# Recognition of a helical surface by an antibody Fv

The binder, an antibody Fv, covered a helical surface of an HTH hxlR-type domain-containing protein. This surface ran from a largely nonpolar patch, bordered by glutamines, to a stretch rich in charged side chains. Every structure here was a computed model and every binding outcome a prediction, with nothing measured.

Target sequence: METTQSTSPQVLSVADCPHRLLLDQIVDKWSVLIMAVLCQQPTRFNAIKRQLEGVTQKALTQSLRRLQRNGIVERKVLDTSPVAVEYSITALGKTLKEPFQAIYAWTLDYLPEVERARAKFDQCQQEKEE

Starting binder: VH: QVQLQQSGPRLVRPSQTLSLTCAISGDSVTRILVLWSWIRQSPSRGLEWLGRTYYFFSWDNKYAVSVESRITVNPDTSRNQFTLQLNSVTPEDTALYYCARETQLSGPFFVFDYWGQGTLVTVSS VL: QSALTQPASVSGSPGQSITISCTGTSSDMSDLTVVHWYQQHPDKAPKVLLYEDSKRASGVSSRFSGSKSGNTASLTISGLQAEDQADYHCQSVTLSGYYVFGGGTKLTVL

Predicted starting complex, target first:
Amino acid sequence: METTQSTSPQVLSVADCPHRLLLDQIVDKWSVLIMAVLCQQPTRFNAIKRQLEGVTQKALTQSLRRLQRNGIVERKVLDTSPVAVEYSITALGKTLKEPFQAIYAWTLDYLPEVERARAKFDQCQQEKEE
Amino acid sequence: QVQLQQSGPRLVRPSQTLSLTCAISGDSVTRILVLWSWIRQSPSRGLEWLGRTYYFFSWDNKYAVSVESRITVNPDTSRNQFTLQLNSVTPEDTALYYCARETQLSGPFFVFDYWGQGTLVTVSS
Amino acid sequence: QSALTQPASVSGSPGQSITISCTGTSSDMSDLTVVHWYQQHPDKAPKVLLYEDSKRASGVSSRFSGSKSGNTASLTISGLQAEDQADYHCQSVTLSGYYVFGGGTKLTVL
């Protein structure tokens, strides 16, 4: 019997990987910080903006909308005067607490070593360019 | 604007637990990217960092190796406070105890930018 | 575990410059670590004076300057004034996020 050819299903490229595409949607400075704020309690839009000094209203709105689209946060219009919007972390969003906490804790413990490595690298680059 | 107000007993007997509270005004114990520490000062050892608690996605702690078997630092979010418990004290734990906030000013390292008023705790019979 | 070494006391007259040293082992103090300095007046809590070797905290006079070379950090006070009389503490940030302090230096303005 001649060689059996197996037809492999076409695999997605690394760039089209659904896991990478999800990471692109949630791993950026505003999205991570928004999730950290909301993990403590539901928070109104303007209170989030105050805690994230330097964020524009446009950038905050875009990040919150993206997190909502991915099921990580939910948005609630409050019956107040004037009308207010409150965001909260979802059950799905809470599953990100452990991995992001672990990364942040790593930065607290190892930033001195990273700064040492940066300084050593910069010294070597300066000496080469002289 | 940020103030740290300490409270707790000033005399503790050997082998008992030292407990202190730090009440925060002008800030929140749950504010992200801020750390909450206890530090003590004695003539023989100078300033000595004991440990800290903080919130980012969840609560986490770090303690000085010298006390890690005896220390607990806990937040109290409903009262906007954090506490120190130091078990099995001896006279060598006699010191002036401070709570402090840690923040990043214009660089990547945390610094103790606000301190409580200090509580002198004496451990003796 | 290891305290940083500071002189127990330093004195100077108004208008003079003085320097307070802070020395540690290579693991506690090097060109690749950072040092903070705190000023403590009698019966008061410490307050940040310099951070990350040489940066001044808000409201701190340019008379205060800091440097670090090898295993030694230095705090220099120029144009000494009576209000500078206080205790001065150095603090290093070590690997793995621990903090160590010096024993403190009492500055007397004569």

Residues are numbered sequentially along each chain, not by an antibody scheme.

## Heavy-chain Ser33 and Lys54, light-chain Gly33

When serine and lysine were put in place of heavy-chain Leu33 and Tyr54, and glycine in place of light-chain Thr33, predicted binding weakened sharply. Leu33 had rested on target Tyr104, Thr33 had grazed target Arg116, and Tyr54 had hydrogen-bonded to target Gln101 while lying against Tyr104 and Leu108. The mutant could not be placed reliably, and the starting design remained the running best.

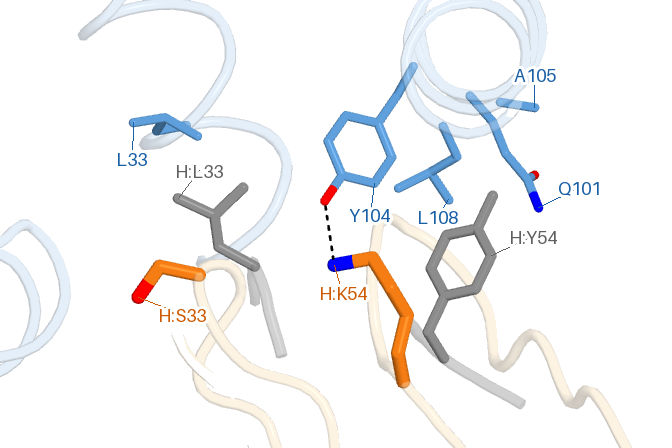
Heavy-chain Lys54 and Ser33 are shown near target Gln101, Tyr104 and Leu108, with old side chains gray, new ones orange and target residues blue. Throughout, dashed lines are the polar contacts of just the one model drawn; the text counts only contacts that most of the models share.

## Heavy-chain Ser30, Lys54 and Lys108

For serine in place of heavy-chain Thr30 and lysines in place of Tyr54 and Pro108, the predicted outcome was a large loss of affinity. Thr30 had hydrogen-bonded to target Gln40, and Pro108 had brushed target Leu111 and Glu115. No dependable complex emerged. Lys54, shared with the previous mutant, was a plausible cause, since it put a charge where an aromatic ring had covered nonpolar surface.

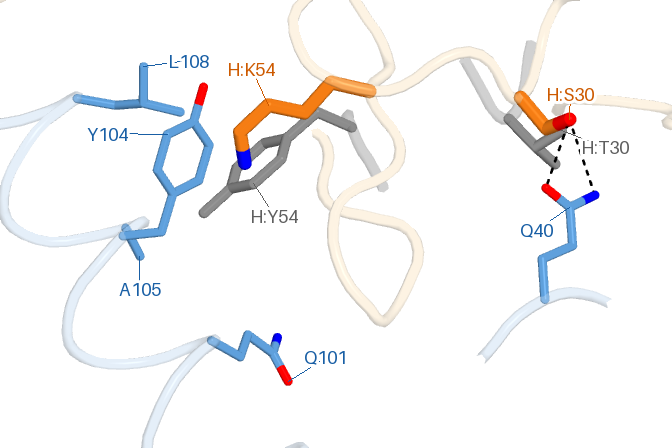
Heavy-chain Lys54 and Ser30 are shown with target Gln40, Gln101, Tyr104 and Leu108.

## Heavy-chain Leu32, Gly33 and Met57

With leucine in place of heavy-chain Ile32, glycine in place of Leu33 and methionine in place of Phe57, modelled binding strength was higher than for the running best. Like the phenylalanine, Met57 lay among target Val32, Met35, Ala36, Cys39, Lys97 and Phe100, its backbone bonded to Gln101. Leu32 kept target Ala36 but lost Val37, Gly33 only skimmed target Tyr104, and heavy-chain Phe56 left target Leu33.

Flexible methionine may have fitted its pocket more comfortably, but the contacts did not explain the gain. All three edits were carried forward.

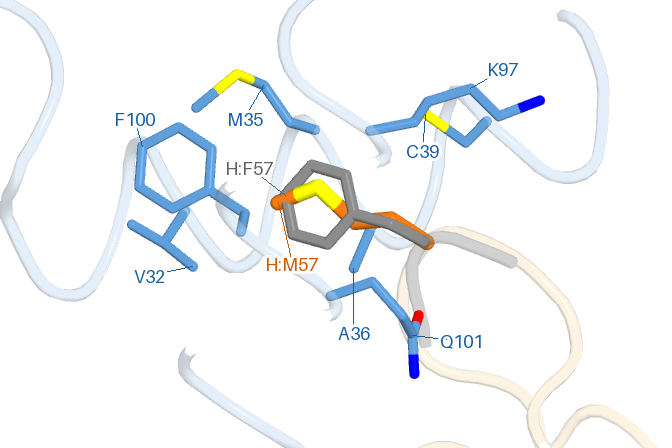
Methionine in place of heavy-chain Phe57 is shown among target Val32, Met35, Cys39 and Phe100.

## Heavy-chain Phe54, Phe57 and Arg58

Following the introduction of phenylalanines in place of heavy-chain Tyr54 and Met57, and arginine in place of Ser58, the target was expected to be bound far worse than by the running best. Phe54 kept its packing but lacked the hydroxyl that had bonded to target Gln101. Arg58 exchanged hydrogen bonds with that glutamine for a salt bridge to target Glu98. Phe57 refilled the pocket, while heavy-chain Phe56 lost target Val32. The new ion pair apparently could not offset these losses.

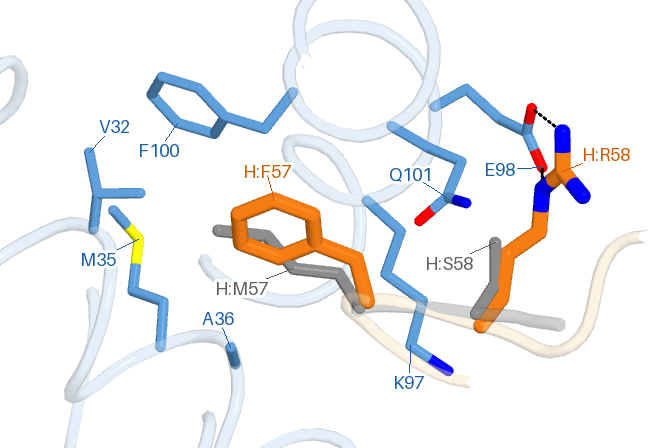
Heavy-chain Phe57 and Arg58 are shown with target Val32, Glu98, Phe100 and Gln101.

## Heavy-chain Tyr32

The mutant assessed next had tyrosine in place of heavy-chain Leu32, and its computed binding was weaker than that of the running best. Leucine had sat against target Ala36, whereas tyrosine made only glancing contact with target Leu33 and Gln40. Heavy-chain Tyr55 also lost its bond to the Gln40 backbone. The ring was probably too bulky for this site.

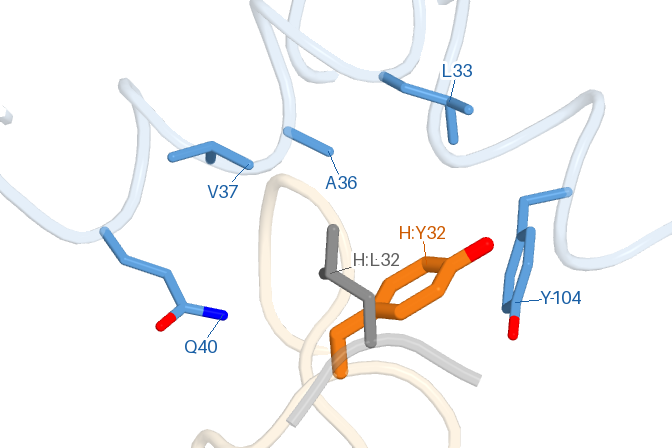
Tyrosine in place of heavy-chain Leu32 is shown near target Leu33, Ala36 and Gln40.

## Heavy-chain Arg55 and Ile56, light-chain Pro32

When arginine and isoleucine stood in place of heavy-chain Tyr55 and Phe56, and proline in place of light-chain Leu32, binding was predicted to weaken. Arg55 still bonded to the backbone of target Cys39 but gave up packing there and the bond to Gln40. Ile56 met target Gln101 and Tyr104 but no longer reached Val32 or Ala36. Pro32 added target Pro112 and Glu115, yet hydrogen bonds from heavy-chain Tyr54 and light-chain Ser96 disappeared. Poorer coverage of the nonpolar patch may have contributed.

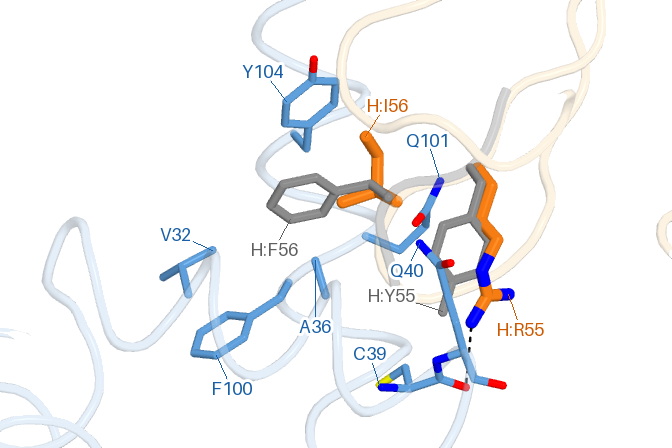
Heavy-chain Ile56 and Arg55 are shown with target Val32, Cys39, Gln40 and Tyr104.

## Heavy-chain Gln57, light-chain Val96

For glutamine in place of heavy-chain Met57 and valine in place of light-chain Ser96, the prediction was a steep loss of affinity. Ser96 had bonded to target Asp109 backbone to backbone, while Met57 had filled the pocket. The mutant's position was uncertain. Because glutamine resembles methionine in length, the cost of burying its polar amide was a likelier explanation than size.

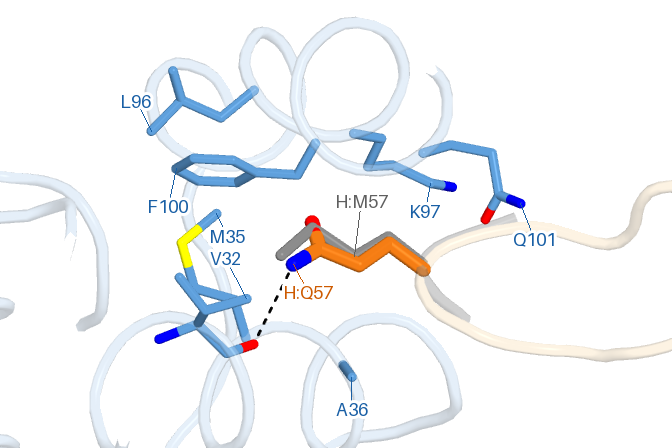
Glutamine in place of heavy-chain Met57 is shown with target Val32, Met35 and Phe100.

## Heavy-chain Leu30 and Phe55

With leucine in place of heavy-chain Thr30 and phenylalanine in place of Tyr55, predicted binding strength exceeded that of the running best. Leu30 kept its backbone bond and packing with target Gln40, and Phe55 still lay against target Cys39 and Gln40. The hydrogen bonds of both hydroxyls vanished, as did that of light-chain Ser96. Such bonds compete with water and may have been worth little at this rim. Both edits were carried forward.

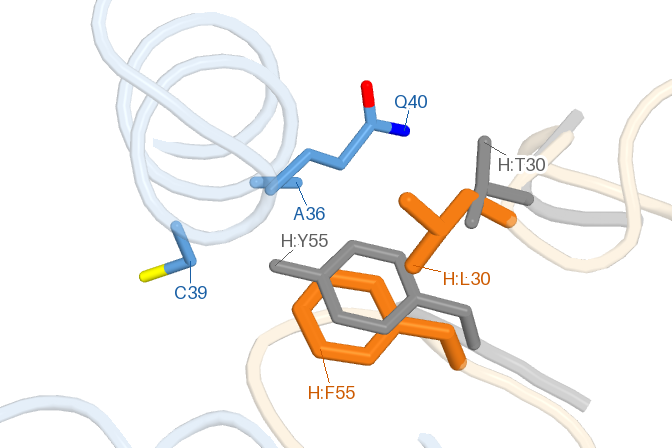
Heavy-chain Phe55 and Leu30 are shown beside target Ala36, Cys39 and Gln40.

## Heavy-chain Leu55 and Leu57

Following edits that put leucines in place of heavy-chain Phe55 and Met57, the target was predicted to be held less well. Leu55 lost target Cys39 and Leu57 lost target Val32. Heavy-chain Leu30 stopped packing against target Gln40, although heavy-chain Phe56 regained target Leu33. Both replacements were nonpolar, which suggested that reach and shape also mattered.

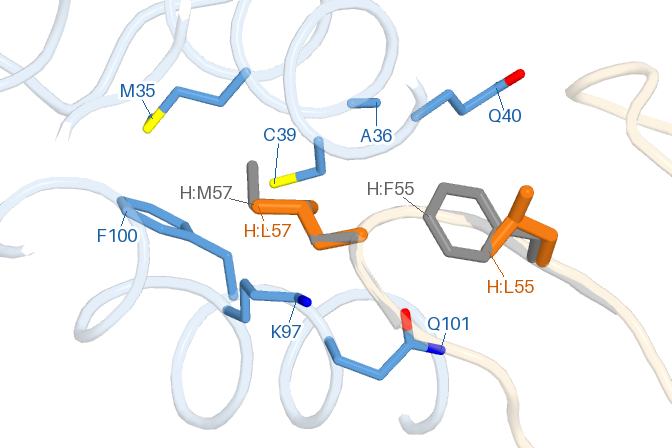
Heavy-chain Leu57 and Leu55 are shown with target Met35, Cys39, Gln40 and Phe100.

## Heavy-chain Ile35, Lys54 and Tyr55

This mutant carried isoleucine in place of heavy-chain Leu35, lysine in place of Tyr54 and tyrosine in place of Phe55, and its modelled binding was far weaker. Leu35 had only lightly met target Leu108, and tyrosine at position 55 had been accommodated before. No trustworthy arrangement was found, but suspicion again fell on the loss of the Tyr54 ring and hydroxyl.

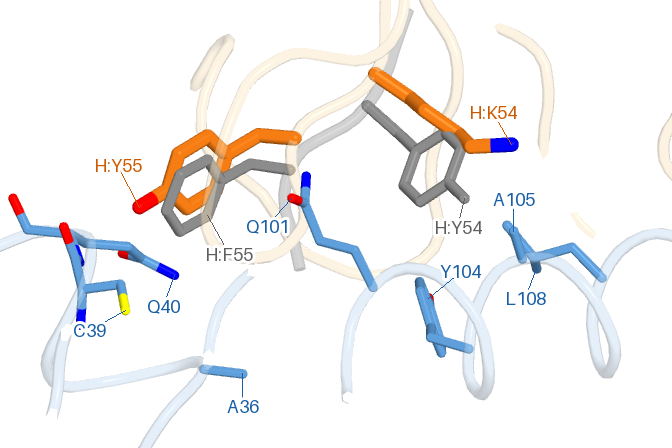
Heavy-chain Tyr55 and Lys54 are shown with target Cys39, Gln40, Gln101 and Tyr104.

## Heavy-chain Met109, light-chain Trp32

When methionine was put in place of heavy-chain Phe109 and tryptophan in place of light-chain Leu32, predicted binding stayed about the same. Met109 kept target Pro112 but lost Glu115. Trp32 extended beyond target Arg116 to Ala119 and Lys120, and light-chain Val93 and Leu95 gained packing. Gains and losses may have cancelled, and neither edit was kept.

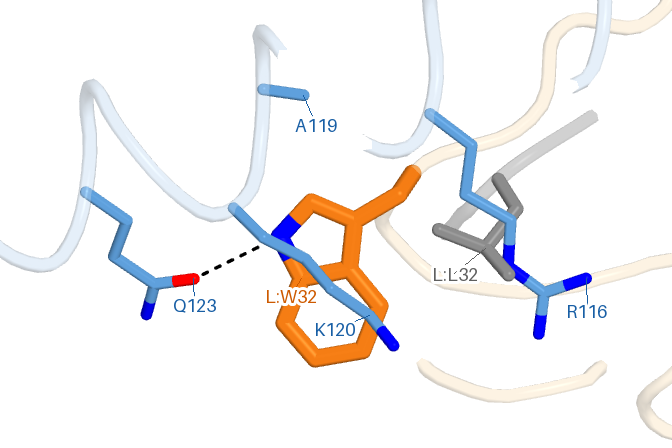
Tryptophan in place of light-chain Leu32 is shown near target Arg116, Ala119 and Lys120, with the old binder laid onto the new pose.

## Light-chain Ile33

For isoleucine in place of light-chain Thr33, the predicted outcome was a gain of affinity. Threonine had made no lasting contact, whereas isoleucine settled against target Pro112 and Arg116. Light-chain Val93 gained target Pro112 and light-chain Leu95 gained target Glu113 and Arg116, although light-chain Leu32 released that arginine. The proline ring and the arginine's hydrocarbon stem apparently offered nonpolar footing within a charged stretch. The edit was carried forward.

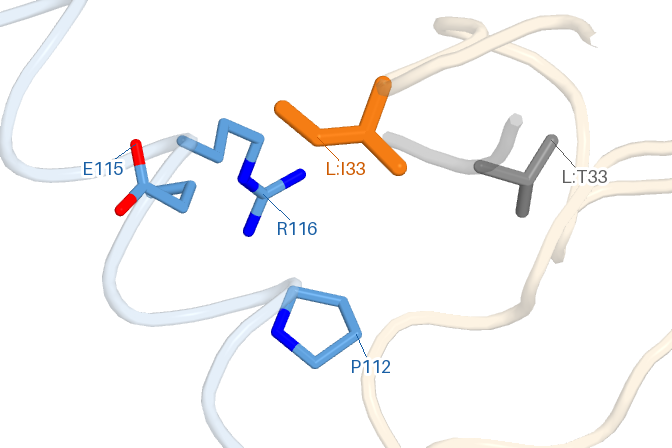
Isoleucine in place of light-chain Thr33 is shown with target Pro112, Glu115 and Arg116.

## Heavy-chain Arg54, Tyr56 and Ser57

With arginine in place of heavy-chain Tyr54, tyrosine in place of Phe56 and serine in place of Met57, computed binding strength fell far below that of the running best. The old side chains had together covered the pocket and target Tyr104 and Leu108. The mutant found no convincing fit, plausibly because every edit added polarity against largely nonpolar surface.

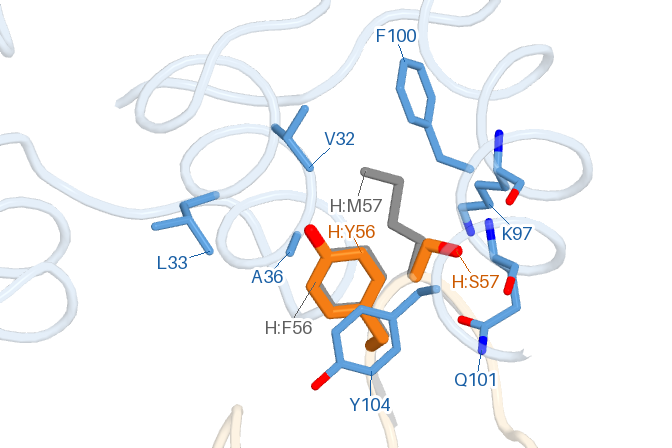
Heavy-chain Ser57 and Tyr56, laid onto the earlier design's pose, are shown with target Val32, Ala36, Phe100 and Tyr104.

## Heavy-chain Val57

Following the introduction of valine in place of heavy-chain Met57, the target was expected to be bound worse. Valine kept the backbone bond and most pocket contacts, and added packing against target Gln101, but like leucine it missed target Val32. This lone edit gave the clearest sign that methionine's reach mattered.

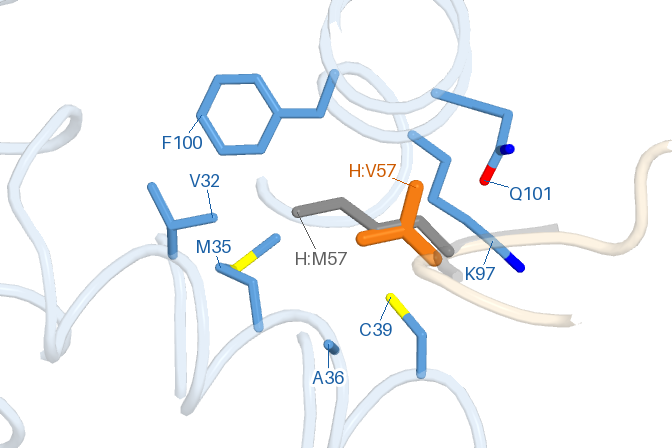
Valine in place of heavy-chain Met57 is shown with target Val32, Met35, Phe100 and Gln101.

## Heavy-chain Gly55, Tyr57 and Tyr60

Here the mutant had glycine in place of heavy-chain Phe55 and tyrosines in place of Met57 and Asp60, and its predicted binding was much weaker. Gly55 left target Cys39 and Gln40, while Tyr57 bonded to the backbone of target Val32. Heavy-chain Tyr54 lost its bond to target Gln101 and heavy-chain Phe56 lost target Val32, perhaps through crowding. New packing of Tyr60 on target Gln101 and Ala105, and of heavy-chain Pro108 and Phe109 on target Leu111, did not compensate.

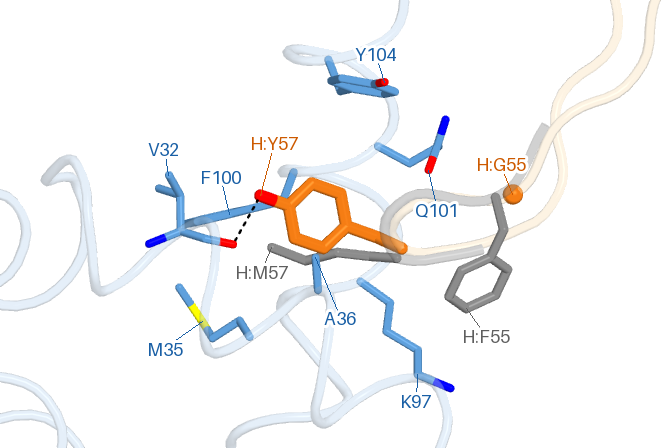
Heavy-chain Tyr57 and Gly55 are shown with target Val32, Met35, Gln101 and Tyr104.

## Light-chain Trp94

When tryptophan stood in place of light-chain Thr94, modelled binding was essentially unchanged. Threonine had just grazed target Pro112, and the larger ring found no stable partner. The backbone of light-chain Asp31 gained a bond to target Arg116 as light-chain Leu95 lost its packing there. The edit was not kept.

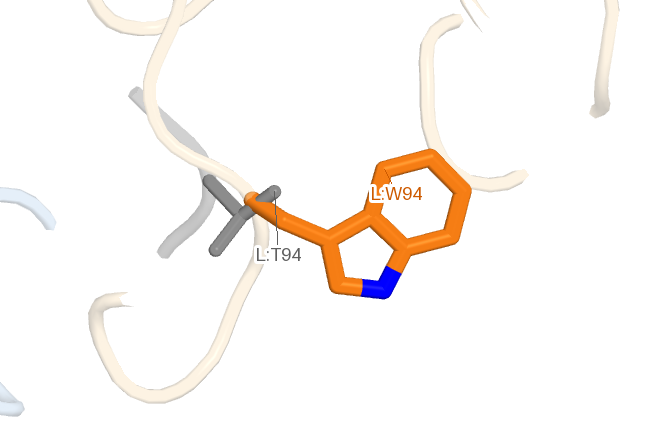
Tryptophan in place of light-chain Thr94 is shown, with no target residue near enough to be drawn.

## Heavy-chain Asp57 and Phe58, light-chain Tyr31

For aspartate and phenylalanine in place of heavy-chain Met57 and Ser58, with tyrosine in place of light-chain Asp31, the predicted outcome was a large loss of affinity. The Ser58 backbone had bonded to target Gln101, and Asp31 had scarcely reached target Arg116. The complex was too uncertain to interpret, though a carboxylate in methionine's nonpolar pocket was probably costly.

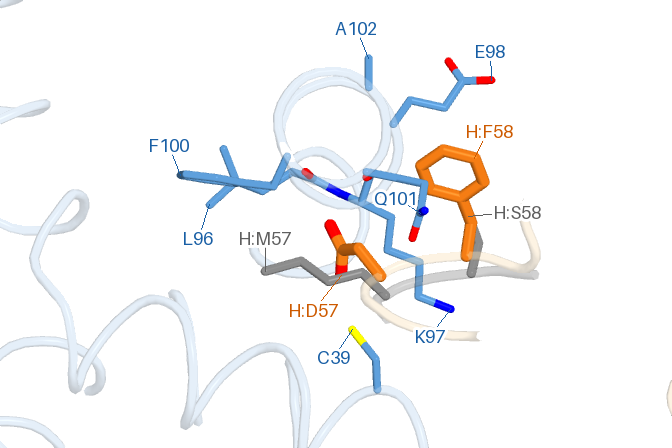
Heavy-chain Asp57 and Phe58, laid onto the earlier design's pose, are shown with target Cys39, Lys97, Phe100 and Gln101.

## The final design and the target's preferences

The overall best design combined heavy-chain Leu30, Leu32, Gly33, Phe55 and Met57 with light-chain Ile33. It was predicted to bind far better than the starting design, and its interface was modelled with confidence.

Final binder: VH: QVQLQQSGPRLVRPSQTLSLTCAISGDSVLRLGVLWSWIRQSPSRGLEWLGRTYFFMSWDNKYAVSVESRITVNPDTSRNQFTLQLNSVTPEDTALYYCARETQLSGPFFVFDYWGQGTLVTVSS VL: QSALTQPASVSGSPGQSITISCTGTSSDMSDLIVVHWYQQHPDKAPKVLLYEDSKRASGVSSRFSGSKSGNTASLTISGLQAEDQADYHCQSVTLSGYYVFGGGTKLTVL

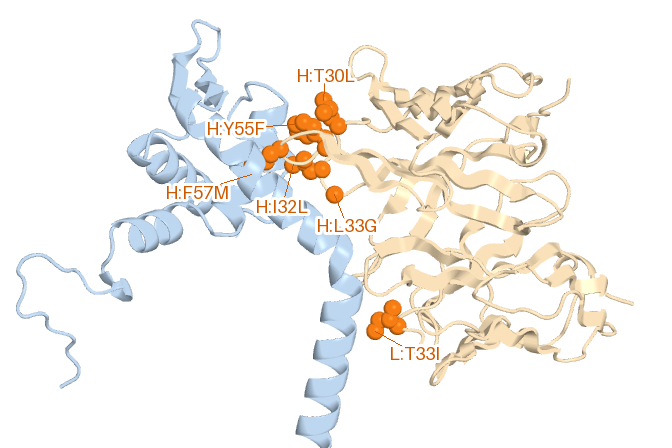
The whole final complex is shown with the target pale blue, the binder pale orange and side chains that differ from the start as orange spheres.

The predictions favored an interface centred on heavy-chain positions 54 to 58. Position 57 did best with a long, flexible, nonpolar side chain reaching target Val32. Phenylalanines suited position 55, against target Cys39 and Gln40, and position 56, against target Val32, Ala36 and Tyr104. Tyr54 supplied both a ring and a hydrogen bond to target Gln101, which the backbone at 57 and 58 also engaged. Every mutant lacking Tyr54 fared far worse, although it was never edited alone.

Around this core, the models preferred leucine to tyrosine at heavy-chain position 32, and isoleucine to threonine at light-chain position 33, against target Pro112 and Arg116. The salt bridge from heavy-chain Lys62 to target Asp109 and the packing of heavy-chain Phe110 on target Leu108 remained in the final design but went untested.

The predictions argued against positive charge at heavy-chain position 54, against short, branched or polar side chains at 57, and against removing the rings at 55 and 56, though most of that evidence came from combined edits. Mutants with tryptophan at the light-chain edge brought no predicted gain.